The target is Immunity protein 51 of a polymorphic toxin system, from Chitinophagaceae.

Target sequence: MERLSLEKETVHLDYTREGIPESVKNFRPNVFRDGDMYHCILGCDGDTAVFGSGNSIEEALLEWDHAYQDKMKK

Starting antibody Fv, with heavy chain (HC) and light chain (LC) each numbered sequentially: VH: QVQLVQSGAEVKKPGASVKVSCKASGYDFTKLYIHWVRQAPGQGLEWMGETYPYVGRITYNEKFKGKATMTRDTSTSTAYMELSSLRSEDTAVYYCTIHNRYRPEDTYWGQGTLVTVSS VL: DIVMTQTPLSLSVTPGQPASISCRSSQSLLFIYGINFLEWYLQKPGQSPKLLIYKASKRASGVPDRFSGSGSGTGFTLKISRVEAEDVGVYYCFQSKYNEYTFGGGTKLEIK

Co-folded model of the target and the binder:
Amino acid sequence: MERLSLEKETVHLDYTREGIPESVKNFRPNVFRDGDMYHCILGCDGDTAVFGSGNSIEEALLEWDHAYQDKMKK
Amino acid sequence: QVQLVQSGAEVKKPGASVKVSCKASGYDFTKLYIHWVRQAPGQGLEWMGETYPYVGRITYNEKFKGKATMTRDTSTSTAYMELSSLRSEDTAVYYCTIHNRYRPEDTYWGQGTLVTVSS
Amino acid sequence: DIVMTQTPLSLSVTPGQPASISCRSSQSLLFIYGINFLEWYLQKPGQSPKLLIYKASKRASGVPDRFSGSGSGTGFTLKISRVEAEDVGVYYCFQSKYNEYTFGGGTKLEIK
Repeated sequence: MERLSLEKETVHLDYTREGIPESVKNFRPNVFRDGDMYHCILGCDGDTAVFGSGNSIEEALLEWDHAYQDKMKK
Repeated sequence: QVQLVQSGAEVKKPGASVKVSCKASGYDFTKLYIHWVRQAPGQGLEWMGETYPYVGRITYNEKFKGKATMTRDTSTSTAYMELSSLRSEDTAVYYCTIHNRYRPEDTYWGQGTLVTVSS
Repeated sequence: DIVMTQTPLSLSVTPGQPASISCRSSQSLLFIYGINFLEWYLQKPGQSPKLLIYKASKRASGVPDRFSGSGSGTGFTLKISRVEAEDVGVYYCFQSKYNEYTFGGGTKLEIK
């Protein structure tokens, strides 16, 4: 399990809240704040990881969900 | 194969408004990160804002809040940027561009739209 | 706001000679997996900008290997090992890490 750097703030999600995408509930990607952006990331390296980002946690999760589903299409 | 085609040049008087269009083809429009970039004559590039239609995100450069309004029409795969209360300093070439920060190698630029504001 | 500072403002270079352009960011552009959200664009006269370098050091498709990018965090450099006449134009660095994206002020390259 990858630890975030000390420069980043881990976000702890309440997975019972309304609006959490099913993919996020299932795969529990890493969610953190870095500067003025929220990021949602799952993967081992920059070439294969799935990334989502936004001005809010909700946007980052939605972008991640979209990127995840787009990657699952061939 | 992604292509961006912008609307033609415009000449406007101070106080008017203008709406520049940017039609995207060759990819699913809702998955495109669409940005607007300004370049005044003889000046550098200025990022104006980004839209991401899939999640409805719109982010404006603070400088252009209240001046620029970014919209889109998914049914025609067209992004729009409207400038209000035009002044002579709004004279510039306006570009639309597709840019995903995680895959910048797939960046595409429109041809630019010259907007001239003169009395 | 992220400030992107380019130096020099202009260069005049004899064909075949090297050129170097610096870009400095007011905040770090380094991200996880060692990604730097720093790009270089060239705008040739009368044209739209074109991507040269992305993620600080990777050449875009079709970009000659005489172009190279380096740096990490807050300091970045674009080098042209041997300037050619077709390299004339304005070079911009660009940060894509933060909520508001930022271009550098530009560096004009001319042939002497």

All structures and binding outcomes here are computational predictions, and none has been measured.

The first mutant combines HC Y52K, HC R57D, LC F31A and LC Y33W. Predicted binding is far weaker than for the starting design. In that design, LC F31 of CDR-L1 rests on target strand residues F32, H39, I41 and F51, a largely hydrophobic patch that alanine would cover poorly. HC R57 of CDR-H2 forms a salt bridge with target E63, which aspartate would tend to repel. Either swap could be costly, but the mutant has no reliable pose in which to check.

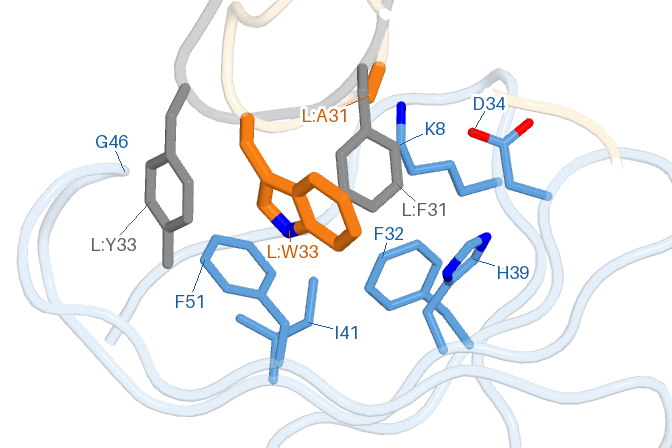
LC Y33W and LC F31A are overlaid on the earlier pose near target F32, I41 and F51, with old side chains gray, new ones orange and target residues blue. Dashes in these pictures mark polar contacts in a single prediction; the text follows the consensus of the predictions, so the two can differ.

With HC R57I, HC Y102F and LC N99D, predicted binding is again much weaker. The model cannot place this mutant with confidence, so we reason from the old contacts. Isoleucine cannot form a salt bridge, and phenylalanine lacks the hydroxyl likely used by HC Y102 of CDR-H3 to hydrogen-bond to target H39. The LC swap puts an acid beside target D36.

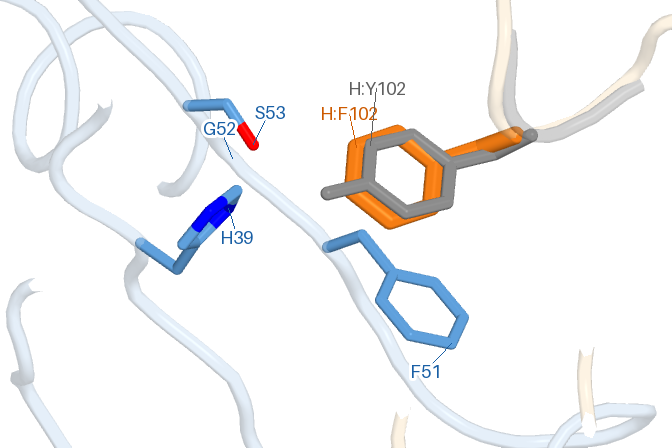
HC Y102F is laid onto the earlier pose beside target H39, F51 and S53.

HC Y52L, HC Y54T and LC I32D together weaken predicted binding sharply, leaving no dependable pose. Both CDR-H2 tyrosines originally meet target H66 on a helix, and shorter side chains may not reach it. LC I32 lies against target K8, F32 and I41, where partly burying an aspartate would probably carry a desolvation cost.

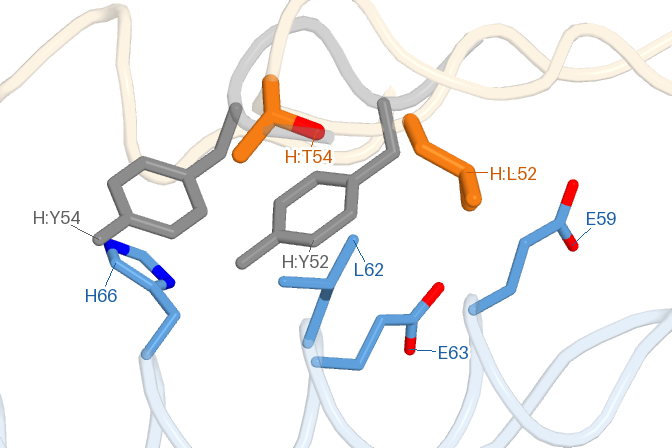
HC Y52L and HC Y54T are superimposed on the earlier pose near target L62, E63 and H66.

The next mutant carries HC Y27R, HC Y54R and LC K97N, and it is predicted to bind far more weakly. Its placement is uncertain. HC Y27 only grazes target D70 to begin with, so the more evident losses are the HC Y54 ring against target H66 and the salt bridge from LC K97, in CDR-L3, to target D34.

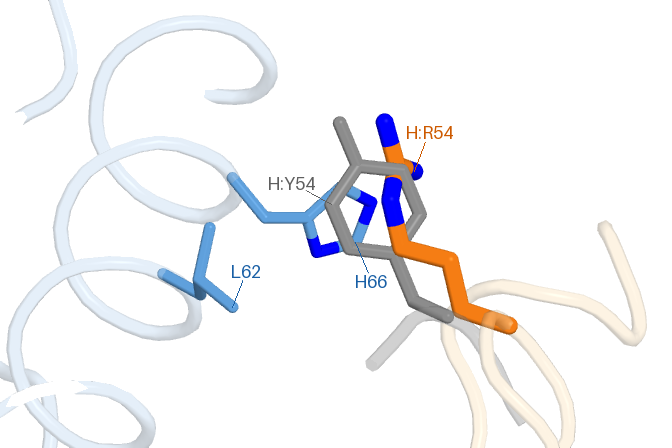
HC Y54R is shown on the earlier pose with target L62 and H66.

Combining HC Y52H, HC R57F, LC I32L and LC K58R gives weaker predicted binding. The LC swaps are conservative, and LC K58 hardly reaches target D47, although leucine could fit the hydrophobic patch differently. The HC swaps shrink the ring beside target E63 and remove the charge paired with it. Without a trustworthy pose, the lost charge is only one candidate explanation.

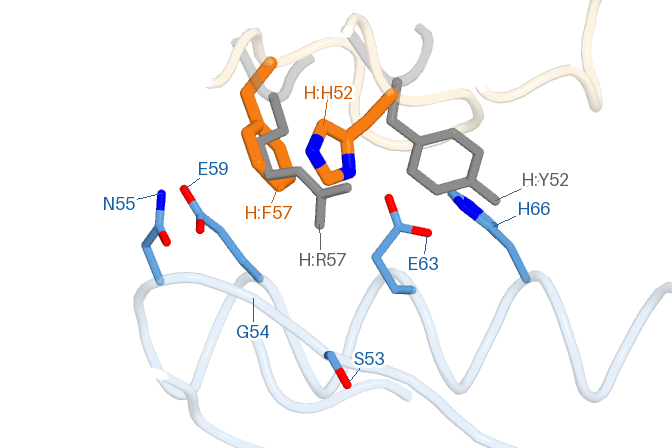
HC R57F and HC Y52H appear with target E59, E63 and H66.

For HC Y54R, HC R57Q, HC R101K and LC N99S, predicted binding is far weaker, and no clear pose emerges. Glutamine can hydrogen-bond but cannot reproduce the ion pair between HC R57 and target E63. A new arginine at HC 54 does not rescue the combination, which suggests that where a charge sits matters more than the loop's net charge.

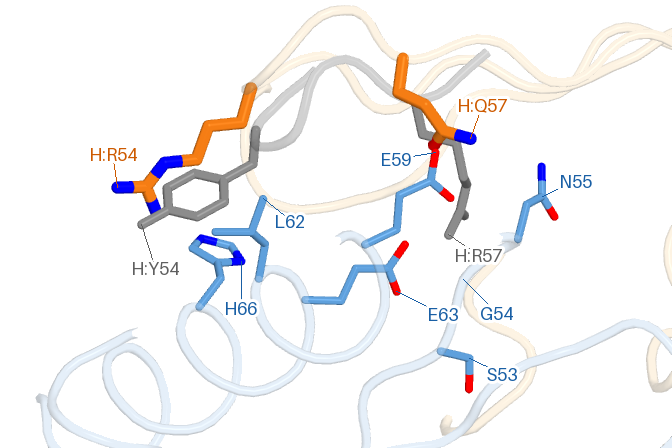
HC R57Q and HC Y54R are overlaid on the earlier pose near target E59, L62, E63 and H66.

A mutant with HC Y54F, HC R57Q, HC T59S and LC Y33F also shows much weaker predicted binding. Its new contacts cannot be assigned reliably. Originally, HC T59 hydrogen-bonds to target N55, and LC Y33 to the backbone of target G43. Most of these swaps trim just a hydroxyl or methyl group, so neutralizing HC R57 is the largest chemical change, though it is not tested alone.

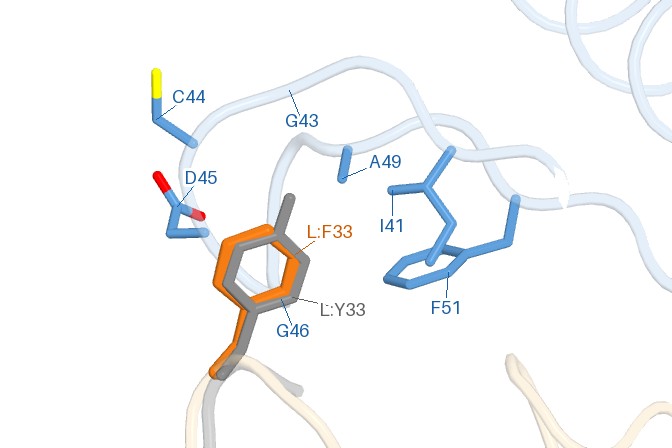
LC Y33F is drawn with target I41, F51 and residues G43 to G46.

HC V55K, LC Y33V and LC Y98L make predicted binding far weaker, with no convincing pose. The lysine brings a charge to a nonpolar contact with target L62, and LC 98 loses the ring that lies against target D36. LC Y33 spreads across target I41, F51 and the loop around C44, a surface that valine is probably too small to span.

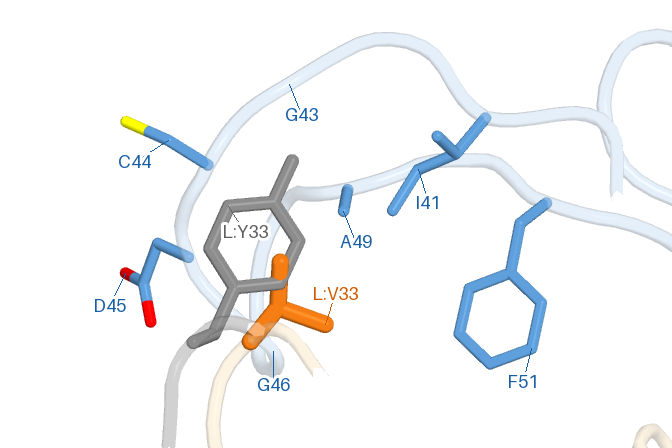
LC Y33V is shown among target I41, C44, G46 and F51.

Next come HC Y54F, HC T59L, HC Y102F and LC N99K. Predicted binding is weaker, but here the new contacts can be read. HC F54 sits against target L62 and H66, and HC F102 against target F51 and S53. However, the hydrogen bonds from HC 59, HC 102 and LC 99 to target N55, H39 and D36, respectively, disappear, as does the LC K97 salt bridge. The aromatic packing apparently does not offset these combined losses.

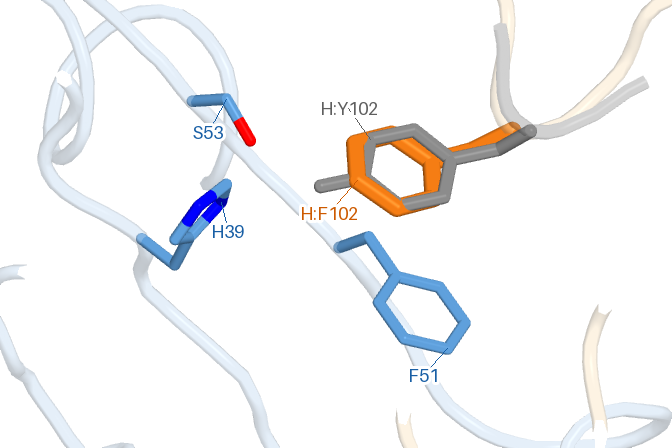
HC Y102F is drawn beside target H39, F51 and S53.

Pairing LC Y33F with LC Y98F leaves predicted binding about the same, so the starting design remains the best design so far. LC F33 loses the hydrogen bond to target G43 but still covers target C44, D45, G46 and F51, while LC F98 stays against target D36. Elsewhere, HC N100 and HC R103 gain polar contacts with target E63 as HC K31 and LC K97 lose their salt bridges. Both hydroxyls seem dispensable when the rings remain.

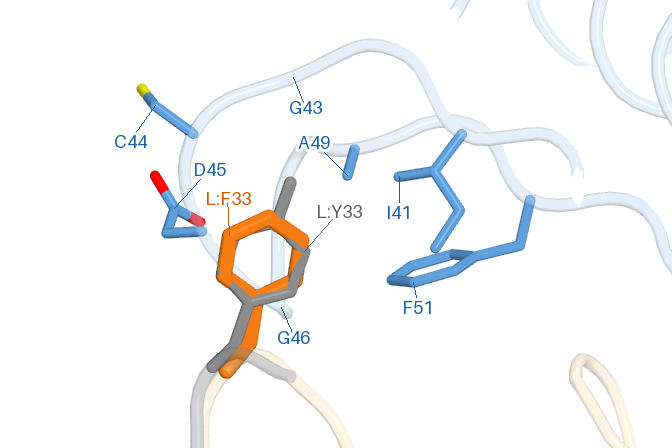
LC Y33F appears with target G43, C44, D45, G46 and F51.

With HC R57E and LC I32F, predicted binding is weaker. The pose shifts, neither new side chain holds a steady contact, and the salt bridges to target D70 and D34 are lost. Glutamate is plausibly repelled by target E59 and E63, the former neighbors of HC R57. Phenylalanine, although hydrophobic, may have an unsuitable shape for the space LC I32 fills.

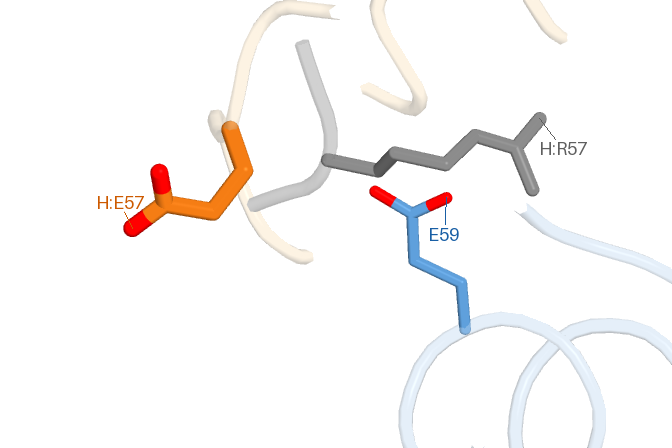
HC R57E is shown near target E59, with the old binder laid onto the new pose.

The swaps LC F31T and LC K97Y lead to far weaker predicted binding and an unresolved pose. Threonine is small and polar, so it probably leaves much of the patch around target F32 and F51 uncovered. Tyrosine also cannot replace the charge that LC K97 offers target D34.

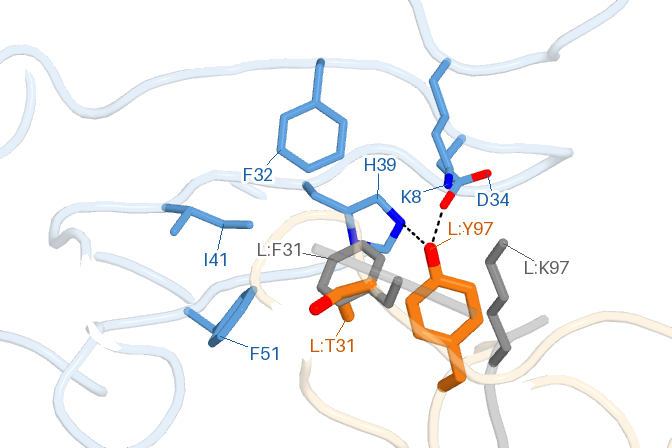
LC F31T and LC K97Y are drawn with target F32, D34, H39, I41 and F51.

HC K31R with HC Y52H gives stronger predicted binding, and this mutant becomes the best design so far. In CDR-H1, HC R31 retains the salt bridge to target D70, still close to the like charge of target K73. HC H52 only brushes target E59, giving up the tyrosine's contacts with target E63 and H66. Meanwhile, HC Y54 gains contact with target E63 and LC I35 with target G46, while the LC K97 salt bridge and LC N99 backbone hydrogen bond vanish. These mixed changes do not clearly explain the gain, and both swaps carry forward.

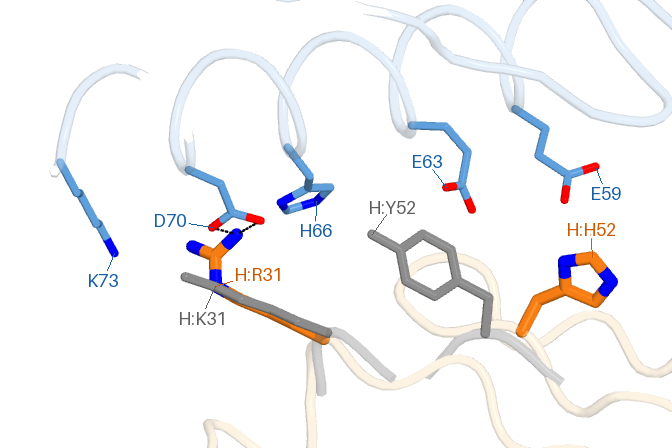
HC K31R and HC Y52H appear with target E59, E63, H66, D70 and K73.

On that background, the next mutant makes the reversion HC H52Y and adds HC Y102M, HC D106E and LC Y33F. Predicted binding is stronger again, and all four swaps are kept. The restored HC Y52 lies against target E59 and hydrogen-bonds to target E63. HC M102 gives up hydrogen bonds to target H39 and S53 but fits its flexible, nonpolar side chain against target F51 and S53. LC F33 still covers the target loop, and HC E106, like the aspartate before it, makes no lasting contact. Renewed contact with the helix may help, but no swap can be credited alone.

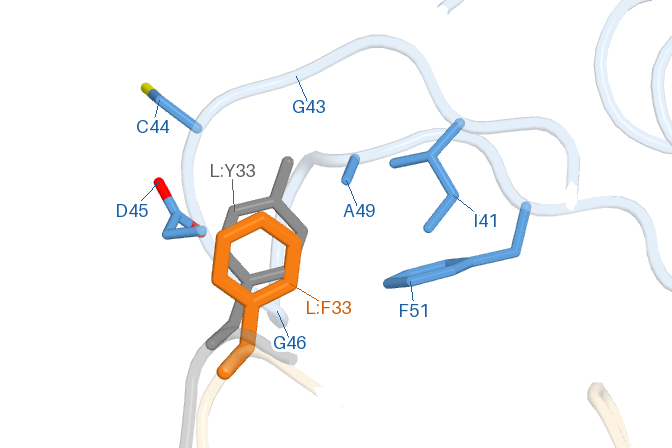
LC Y33F is shown beside target C44, D45, G46 and F51.

Adding HC N100R, LC E100Q and LC Y101V strengthens predicted binding over the best design so far, and these swaps are retained too. Their direct contacts do not explain why: HC 100 trades a hydrogen bond to target E63 for a glancing touch, and neither LC position steadily contacts the target before or after. Elsewhere, target D70 gains a hydrogen bond from HC Y27 and a salt bridge from HC R103, while HC R101 and HC M102 leave target S53. The benefit may come from loop rearrangement, or from a more positive binder facing an acidic surface.

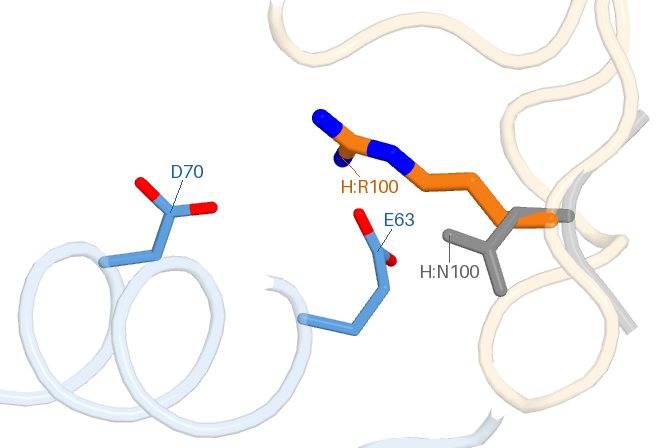
HC N100R is drawn with target E63 and D70.

This mutant is the best design overall, with predicted binding far stronger than at the start and a confidently modelled interface. It carries HC K31R, N100R, Y102M and D106E, together with LC Y33F, E100Q and Y101V.

Final sequence: VH: QVQLVQSGAEVKKPGASVKVSCKASGYDFTRLYIHWVRQAPGQGLEWMGETYPYVGRITYNEKFKGKATMTRDTSTSTAYMELSSLRSEDTAVYYCTIHRRMRPEETYWGQGTLVTVSS VL: DIVMTQTPLSLSVTPGQPASISCRSSQSLLFIFGINFLEWYLQKPGQSPKLLIYKASKRASGVPDRFSGSGSGTGFTLKISRVEAEDVGVYYCFQSKYNQVTFGGGTKLEIK

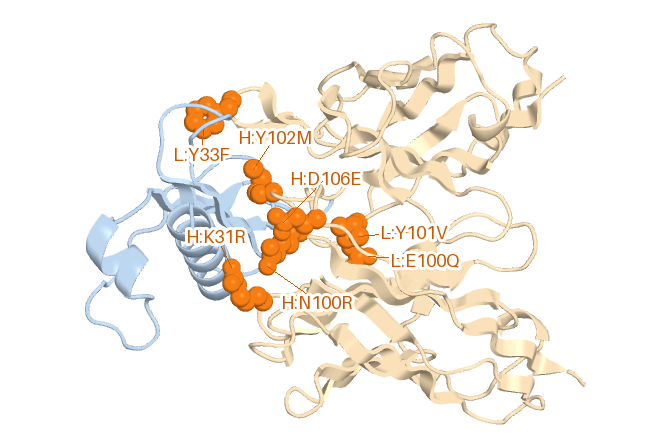
The whole final complex shows the target in pale blue and the binder in pale orange, with side chains that differ from the start as orange spheres.

Against this target, the predictions favor nonpolar cover for the strand patch formed by F32, H39, I41 and F51. That means phenylalanine at LC 31, isoleucine at LC 32, and phenylalanine or tyrosine at LC 33 to reach the adjoining loop. At HC 102, either tyrosine or methionine can lie against target F51.

Along the acidic helix, they favor positive charges and tyrosines. In the final model, HC R57 pairs with target E59, while HC R31 and HC R103 pair with target D70. Tyrosines at HC 27, 33, 52 and 54 supply packing and hydrogen bonds. Beyond the helix, the small polar residues HC T59 and LC N99 suit target N55 and D36. LC K97 pairs with target D34, though that bridge comes and goes even among the better designs.

The predictions argue against neutralizing or reversing the charge at HC 57, shrinking the CDR-L1 rings, or putting charges into nonpolar contacts such as LC 32 and HC 55. Because every mutant combines swaps, these preferences are inferences, best supported where different replacements point the same way, as at HC 57.